User: My target is a pyridoxamine 5'-phosphate oxidase N-terminal domain-containing protein from Actinomycetes, and my binder is a nanobody.

Target: MTAPTLPEVSQAIGDLLRQEEIATLATIDDDGAPSASTMHIAADGFSVYVHTFTYNRKYTEMLTEPRVSYAVAHLGSYEERFQVYSLQVKGRAKLLTDPADIGRAVQVSTEQFPWLADTSMYDNIKTPDDYSQQVFFRIDPISALWTDNRVRLLWRTILEFTPDGSSATTMRPYDEVVGRRTAQH

Starting design: QVQLVESGGGLVQAGDSLRLACAASGITLNKVEVGWFRQAPGKEREYIARIVFKVDVAYYADSVKGRYTISRDNAKNTAYLQMNSLKPEDTANYYCAAIGLTDEYRPGGEYDYWGQGTQVTVSS

Predicted starting complex, target first:
Amino acid sequence: MTAPTLPEVSQAIGDLLRQEEIATLATIDDDGAPSASTMHIAADGFSVYVHTFTYNRKYTEMLTEPRVSYAVAHLGSYEERFQVYSLQVKGRAKLLTDPADIGRAVQVSTEQFPWLADTSMYDNIKTPDDYSQQVFFRIDPISALWTDNRVRLLWRTILEFTPDGSSATTMRPYDEVVGRRTAQH
Amino acid sequence: QVQLVESGGGLVQAGDSLRLACAASGITLNKVEVGWFRQAPGKEREYIARIVFKVDVAYYADSVKGRYTISRDNAKNTAYLQMNSLKPEDTANYYCAAIGLTDEYRPGGEYDYWGQGTQVTVSS
């Protein structure tokens, strides 16, 4: 089985982000320690929207330290339990304040989560206003670790993204980055 | 025990200014979101402003935007609502409310702690 190309990996990452509803988000608290949160994500290309409330700790954490990470994985049936593929993203969170950006986040989130149209629980996601306690952040990727056991067990590659996070620019084997770089000289 | 005590209400004329205070005890302002609400007779309670003091970010309802400003005195653990260019329709009982910063889902922005209110009356 030949190794996937950058376009093939990029498509697989995009598919995972649109397929999965839940990510584990890591933020930095007041003491410089990690916090973890279970978040709904909605994908817009390689960026993701997350929504939270202004009274949630992650709101103040992301405003204070916008460098974040998140992880998403797919595990199928028990029969396919070794065919795990997963993404770890290092990104930068930005609070959305521009009405056009908020409108885009609402559109993307509603398309990915059709149940949002049928519940009042997230009404201010659907129609945000100036005094809503619910807000969106957009997380733009800086780099990512892609693991895909469908290629082979622990096949892994590291991606870098454009400054705006819109596309992946490089793909390097995991072993080249972390395991064998010191052996060359 | 968390307590919020409003003060500074009164009778004023249209165009006047007034400053309300919300003195907090049992919790520090950096650990809460504070909301300001008002309720006129026969009307539902109206959300007018809020602030997350830890990051010093405030939000205002359109009806008061540009006229009202939230501030604080950390030494007194007190939030303030400065109300300028008051109108007769600003007449209401004014409340401060607080919710501790948390990861719990709270639909509709429910607040755990409420003051007793202070009356503001704006005459023509």
């Amino acid at each position: 089985m030949t190794a996937p190309t950058l376009p093939e990996v990029s498509q697989a990452i995009g598919d995972l982000l649109r397929q999965e509803e839940i990510a584990t988000l890591a933020t930095i608290d007041d003491d410089g320690a990690p916090s973890a949160s279970t978040m709904h994500i909605a994908a817009d290309g390689f960026s993701v929207y997350v929504h939270t409330f202004t009274y949630n700790r992650k709101y103040t954490e992301m405003l204070t330290e916008p460098r974040v990470s998140y992880a998403v994985a797919h595990l199928g049936s028990y029969e396919e339990r070794f065919q795990v593929y997963s993404l770890q993203v290092k990104g930068r969170a930005k609070l959305l304040t521009d009405p056009a950006d908020i409108g885009r986040a609402v559109q993307v989130s509603t398309e990915q989560f059709p149940w949002l149209a049928d519940t009042s629980m997230y009404d201010n996601i659907k129609t945000p206003d100036d005094y809503s306690q619910q807000v969106f952040f957009r997380i733009d990727p800086i780099s990512a670790l892609w693991t895909d056991n469908r290629v082979r067990l622990l096949w892994r590659t590291i991606l870098e993204f454009t400054p705006d996070g819109s596309s992946a620019t490089t793909m390097r084997p995991y072993d080249e980055v972390v395991g064998r770089r010191t052996a060359q000289h | 025990q968390v307590q919020l005590v409003e003060s500074g209400g009164g009778l004023v004329q249209a165009g006047d200014s007034l400053r309300l205070a919300c003195a907090a005890s049992g919790i520090t302002l950096n650990k809460v979101e504070v909301g300001w609400f008002r309720q006129a007779p026969g009307k539902e309670r109206e959300y007018i402003a809020r602030i997350v003091f830890k990051v010093d970010v405030a939000y205002y309802a359109d009806s008061v935007k540009g006229r009202y400003t939230i501030s604080r005195d950390n030494a007194k653990n007190t939030a303030y609502l400065q109300m300028n260019s008051l109108k007769p329709e600003d007449t209401a009982n004014y409340y401060c409310a607080a919710i501790g910063l948390t990861d719990e889902y709270r639909p509709g922005g429910e607040y755990d702690y409420w003051g007793q209110g202070t009356q503001v009356t704006v005459s023509s």

How does the nanobody sit?

Reply: With each chain numbered sequentially, not by an antibody scheme, CDR3 residues I99, L101, T102 and R106 gather around target Y55, while binder D103 pairs with target R57 and K58. In CDR1, E33 hydrogen-bonds to target T54, Y55 and Q133. CDR2 covers target Y59, T60 and L63, and the framework meets target D130 and Y131. All structures and outcomes here are computed predictions, not measurements.

User: Call the best design so far the template. Binder V57 grazes target Y59 and L63, and I99 rests on target Y55. What is the net effect of V57K/I99L?

Reply: No net effect on binding is predicted, so the template stays. K57 reaches target L95, and L99 still lies against target Y55, plausibly because leucine offers a similar hydrocarbon surface.

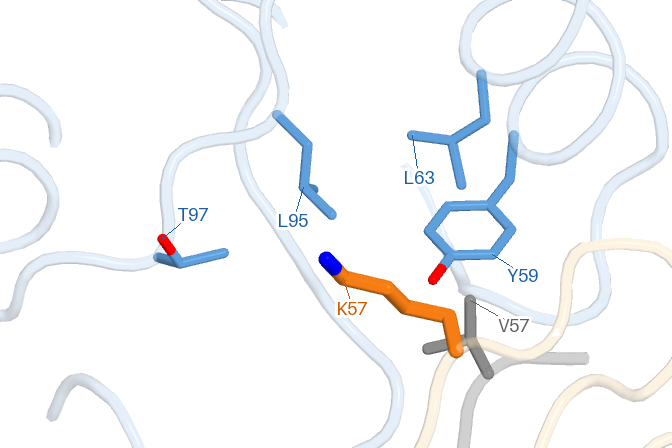
V57K near target Y59, L63 and L95, with the old side chain gray, the new one orange and target residues blue. The close-ups each come from a single predicted structure, whose polar contacts are dashed; the text follows the consensus of the predictions, so the two can differ.

User: Binder R50 lies along target Y131, S132 and Q133, hydrogen-bonding to the backbone of the first two. G109 bonds through its backbone to target Q133. Is R50L/G109M worth pursuing?

Reply: Yes, it is predicted to bind better and becomes the template. L50 only skims that loop, M109 keeps the backbone bond, and binder D62 no longer sits close to the like-charged target D130. Arginine's bonds may not repay the cost of partly burying its charge, though this pair cannot separate the replacements.

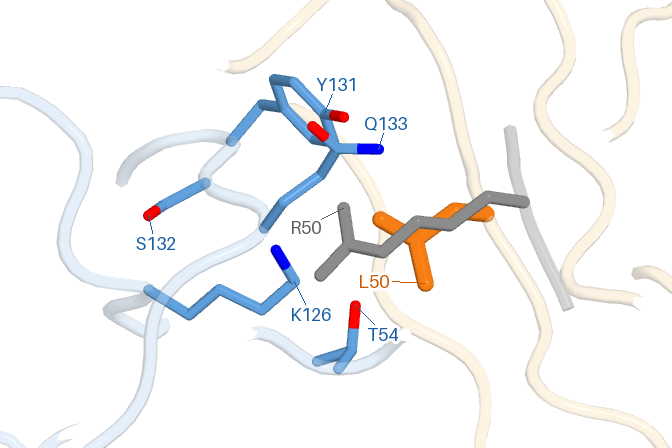
R50L beside target T54, Y131, S132 and Q133.

User: Binder R106 leans on target Y55 and bonds to it through its own backbone. What happens with R106W?

Reply: Predicted binding deteriorates sharply, and the template stands. No reliable pose emerges, so new contacts are unknown. A broad, rigid indole may not fit where flexible arginine does.

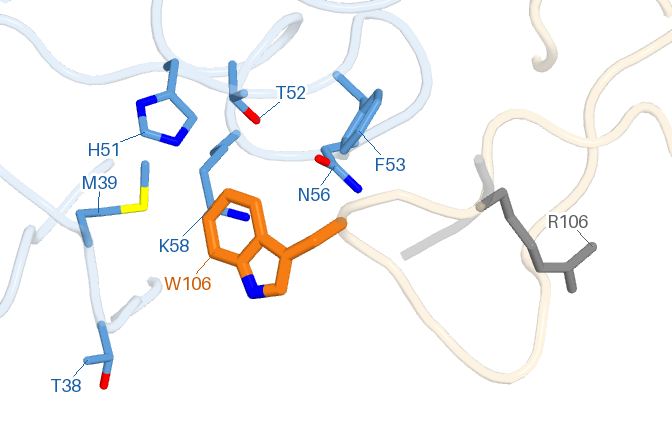
R106W overlaid on the template's pose, near target F53, N56 and K58.

User: I'm thinking about V32A/L101I. Binder V32 has no lasting target contact, and L101 touches target Y55. Worth it?

Reply: Probably, yes. A gain in binding is predicted, and both replacements carry forward. I101 touches target R57 as well as Y55, while A32 stays out of contact. Isoleucine's branch near the backbone may fit this loop better, though A32 could help indirectly.

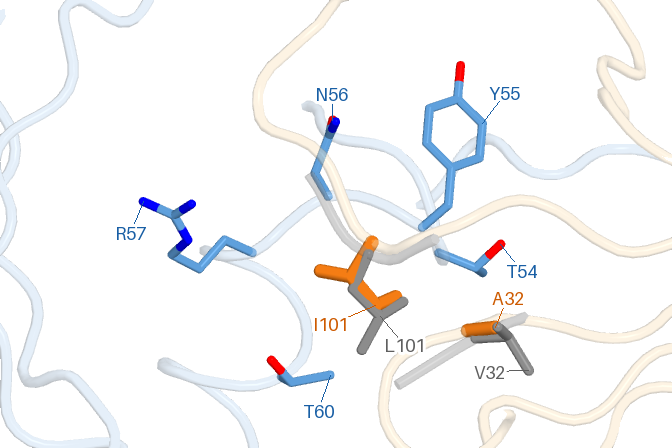
L101I and V32A with target Y55, N56 and R57.

User: Binder G108 and Y111 now only brush target Q133. Does G108S/Y111V bind less well than the template?

Reply: Yes, far less well in the prediction, and it is dropped without a dependable pose. Such faint contacts don't explain the loss; perhaps the pair disturbs the shape of CDR3.

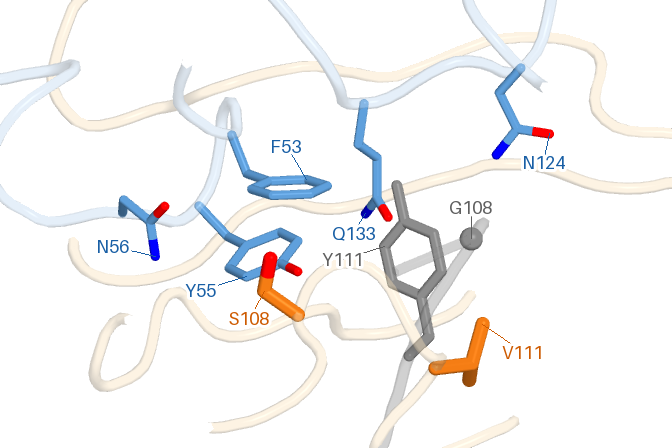
G108S and Y111V overlaid on the template's pose, near target Y55, N124 and Q133.

User: Binder Y59 touches target T54 and hydrogen-bonds to target Y59. Binder T102 rests on target Y55, its backbone bonding to target Y55 and N56. What is the net effect of Y59F/T102P?

Reply: A large net loss in predicted binding, so neither is kept. The design has no trustworthy placement. Phenylalanine lacks the bonding hydroxyl, while proline removes a backbone NH and restricts the loop; either could be responsible.

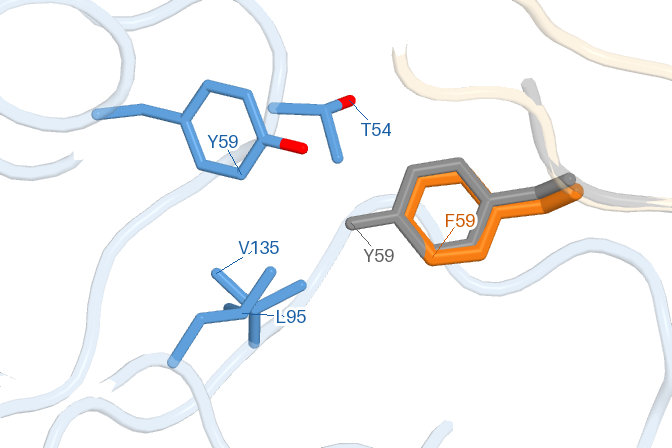
Binder Y59F overlaid on the template's pose, near target T54, Y59 and V135.

User: Binder L50 lightly touches target T54 and Q133. Is going back with L50R worth pursuing?

Reply: No, it is predicted to bind worse, so L50 stays. R50 regains a hydrogen bond to the backbone of target S132, but that may not compensate for stripping water from a charged group. This isolates a preference for leucine over arginine here.

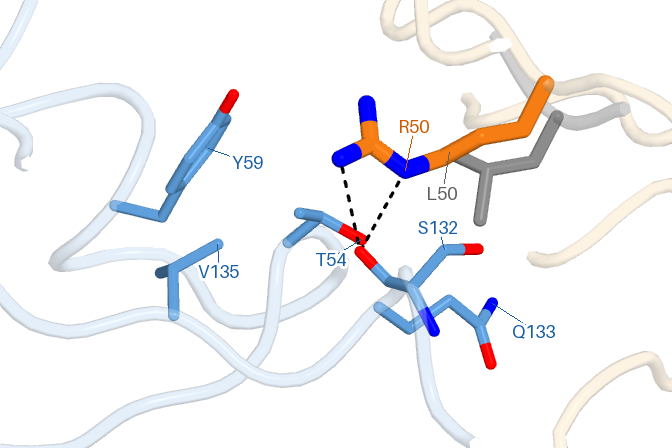
L50R beside target T54, S132 and Q133.

User: Binder D103 forms a salt bridge with target R57, and M109 now lies against target Y131, S132 and Q133. What happens with D103G/M109Y?

Reply: Binding is expected to deteriorate greatly, and the template holds. No convincing pose is found. Glycine cannot make the salt bridge, and tyrosine may be too rigid for methionine's space, but their shares are unknown.

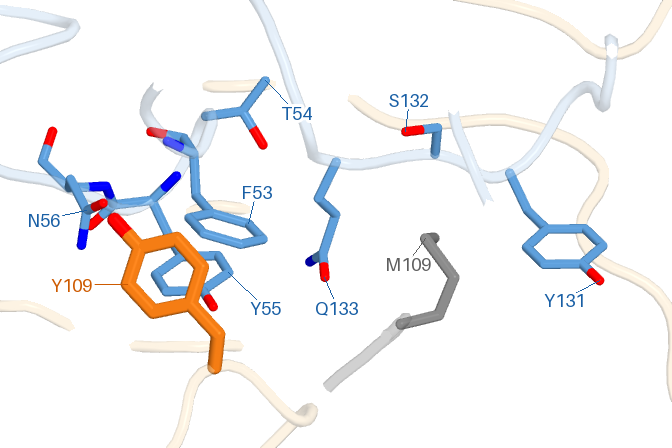
M109Y overlaid on the template's pose, near target Y131, S132 and Q133.

User: I'm considering I101P/Y105K. Binder I101 contacts target Y55 and R57, and Y105 sits against target F53. Worth it?

Reply: Probably not; binding is predicted to fall steeply, so the pair is set aside. Its placement is uncertain. Proline may bend the loop away, and lysine puts a charge where two aromatic residues meet.

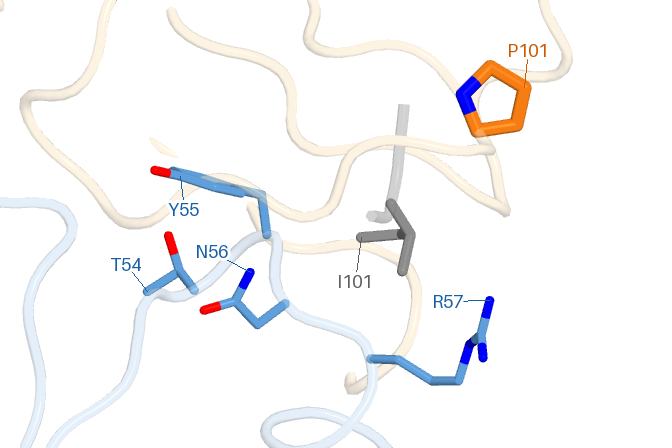
I101P overlaid on the template's pose, near target Y55 and R57.

User: Binder V57 still only grazes target Y59 and L63. Does V57K alone bind less well than the template?

Reply: Yes, modelled binding is much weaker, with no reliable pose, and V57 stays. The contacts don't explain this. The same lysine is tolerated alongside I99L in the starting design, so its effect seems to depend on the surrounding sequence.

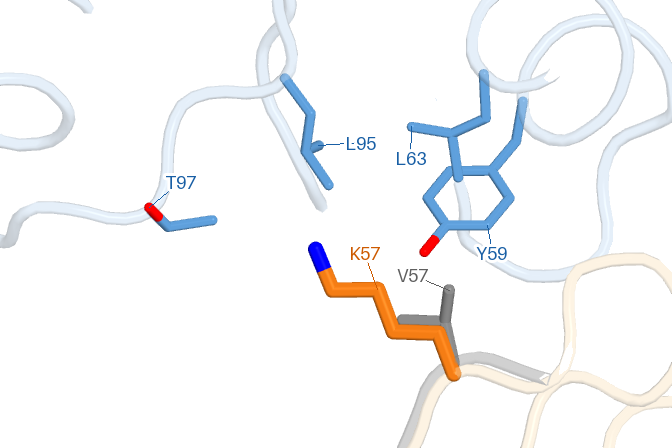
V57K overlaid on the template's pose, near target Y59, L63 and L95.

User: Binder I99 and I101 both touch target Y55, and I101 also meets target R57. What is the net effect of I99W/I101L?

Reply: A heavy net loss is predicted, leaving the template unchanged. The pose is unresolved. Leucine at 101 is compatible with earlier designs, so I suspect tryptophan crowds target Y55, though losing isoleucine may contribute.

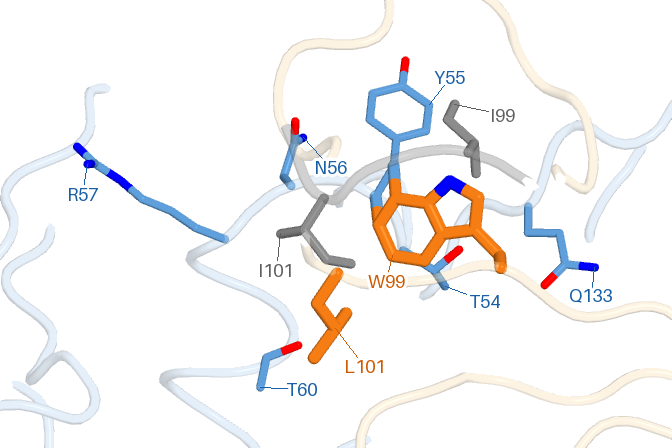
I101L and I99W with target Y55, R57 and Q133.

User: Binder D103 pairs with target R57, and G108 skims target Q133. Is D103R/G108K worth pursuing?

Reply: No, it is predicted to bind far worse and is discarded. There is no credible pose to inspect, but R103 would plausibly repel target R57. K108 adds another positive charge, whose effect isn't isolated.

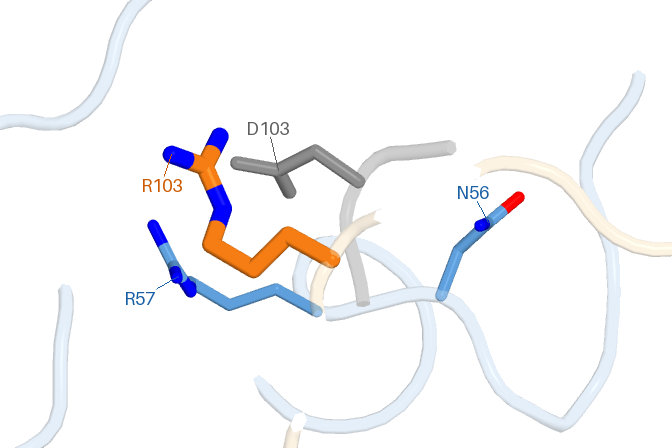
D103R overlaid on the template's pose, near target N56 and R57.

User: Binder L50 brushes target T54 and Q133, and T102's backbone bonds to target Y55 and N56. What happens with L50S/T102L?

Reply: Computed binding deteriorates severely, so the template stays. S50 has no lasting contact. L102 makes backbone bonds with target Y55 and R57 but loses the one to N56, and binder F37 gains contact with target Y131. Losing nonpolar bulk at 50 or threonine's influence on the loop might outweigh those additions.

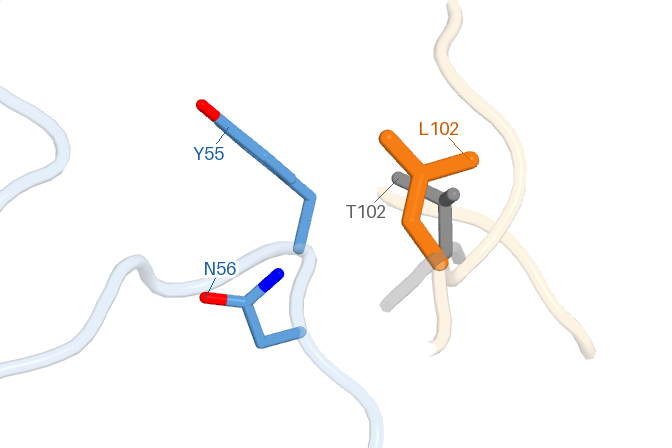
T102L beside target Y55 and N56.

User: How about I99T/I101R? Both binder isoleucines rest on target Y55, with I101 also against target R57. Worth it?

Reply: Probably not; a steep fall in binding is predicted, and both isoleucines remain. The design cannot be placed reliably. Threonine offers the ring less nonpolar surface, and arginine may be repelled by target R57.

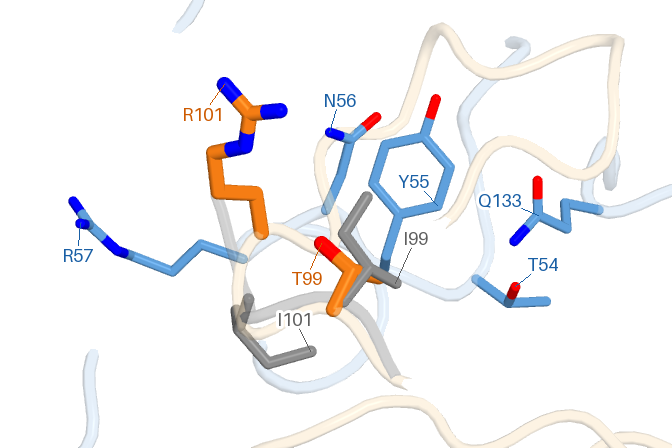
I101R and I99T overlaid on the template's pose, near target Y55 and R57.

User: Binder E33 hydrogen-bonds to target T54, Q133 and the Y55 backbone, while Y111 hardly reaches target Q133. Does E33H/Y111S bind less well than the template?

Reply: Yes, much less well by prediction, so it goes no further. No clear pose emerges. Histidine probably cannot reproduce the carboxylate's bonds, though both designs that replace Y111 fare badly, so that ring may matter too.

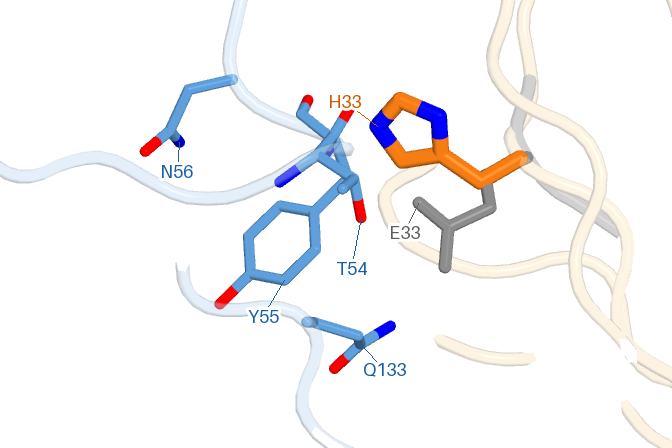
E33H overlaid on the template's pose, near target T54, Y55 and Q133.

User: Binder I99 and R106 lie against target Y55, and R106 adds a backbone bond to it. What is the net effect of I99V/R106P?

Reply: A large net loss in expected binding, and the template is retained. Without a dependable pose, I can only infer that proline distorts the bonding backbone or that shorter valine loosens the packing.

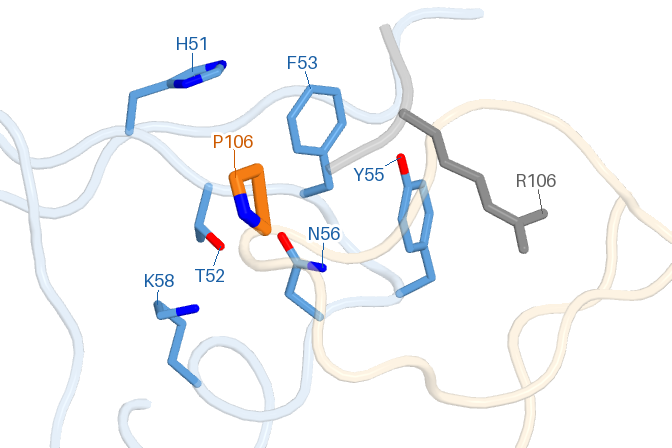
R106P overlaid on the template's pose, near target F53, Y55 and N56.

User: Binder Y59 rests on target T54 and Y59, hydrogen-bonding to the latter. Is Y59L worth pursuing?

Reply: Not for binding, which is predicted to be about unchanged, so tyrosine stays. L59 makes only glancing contacts, but binder L50 settles against target T54 and Q133, and binder V57 against target L63, perhaps compensating. The hydroxyl appears dispensable, which makes proline the likelier problem in Y59F/T102P.

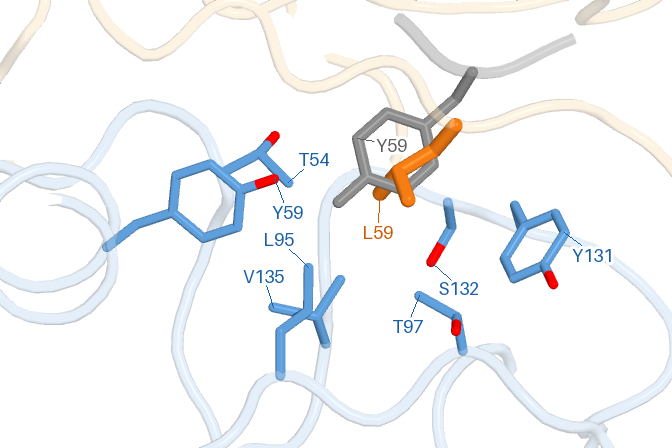
Binder Y59L among target T54, Y59, L95 and V135.

User: Binder G108 makes only faint contact with target Q133. What happens with G108H?

Reply: Predicted binding improves, and this becomes the template. H108 hydrogen-bonds to target N124 and lies against both it and target Y131. Its polar ring seems to reach surface that glycine cannot. Glycine is therefore not required, and the losses with serine or lysine here may stem from their accompanying replacements.

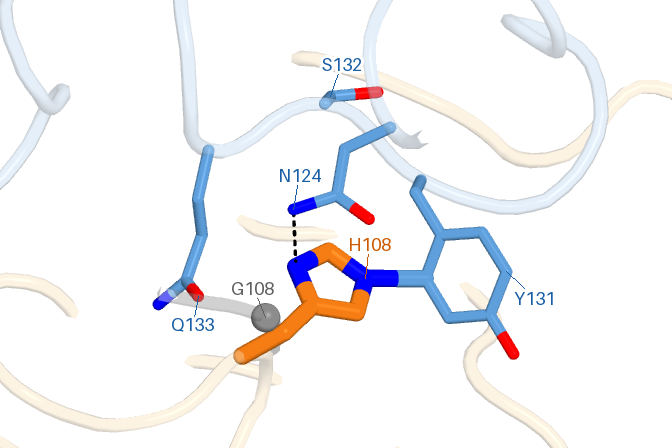
G108H beside target N124, Y131 and Q133.

User: Which design is best overall?

Reply: The one carrying V32A/R50L/L101I/G108H/G109M. It is predicted to bind far better than the start, with moderate confidence in its modelled interface.

Final design: QVQLVESGGGLVQAGDSLRLACAASGITLNKAEVGWFRQAPGKEREYIALIVFKVDVAYYADSVKGRYTISRDNAKNTAYLQMNSLKPEDTANYYCAAIGITDEYRPHMEYDYWGQGTQVTVSS

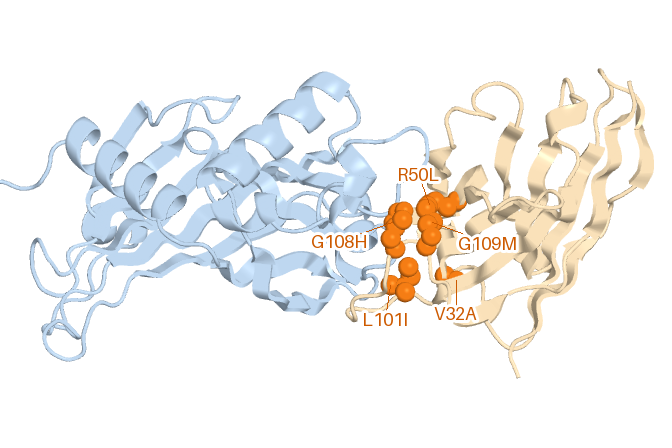
The final complex, with the target pale blue, the binder pale orange and side chains that differ from the start as orange spheres.

User: What does this target want from a binder?

Reply: The predictions favor a close fit around target Y55: medium-sized aliphatic side chains at binder 99 and 101, backbone hydrogen bonds from T102 and R106, and E33's carboxylate alongside. They also favor keeping an acid at binder 103 opposite target R57 and an aromatic at 105 against target F53, though much of this rests on paired replacements.

Near target Y131 to Q133, they favor leucine over arginine at binder 50 and histidine at 108, which also reaches target N124. Binder M109 fits there too, but its benefit is never isolated. Binder 59 accepts tyrosine or leucine.

They argue against tryptophan at binder 106 and, in the improved background, lysine at 57. Less directly, they discourage prolines in the contacting stretch of CDR3, great bulk at 99, positive charges facing target R57, and small side chains in place of binder Y111.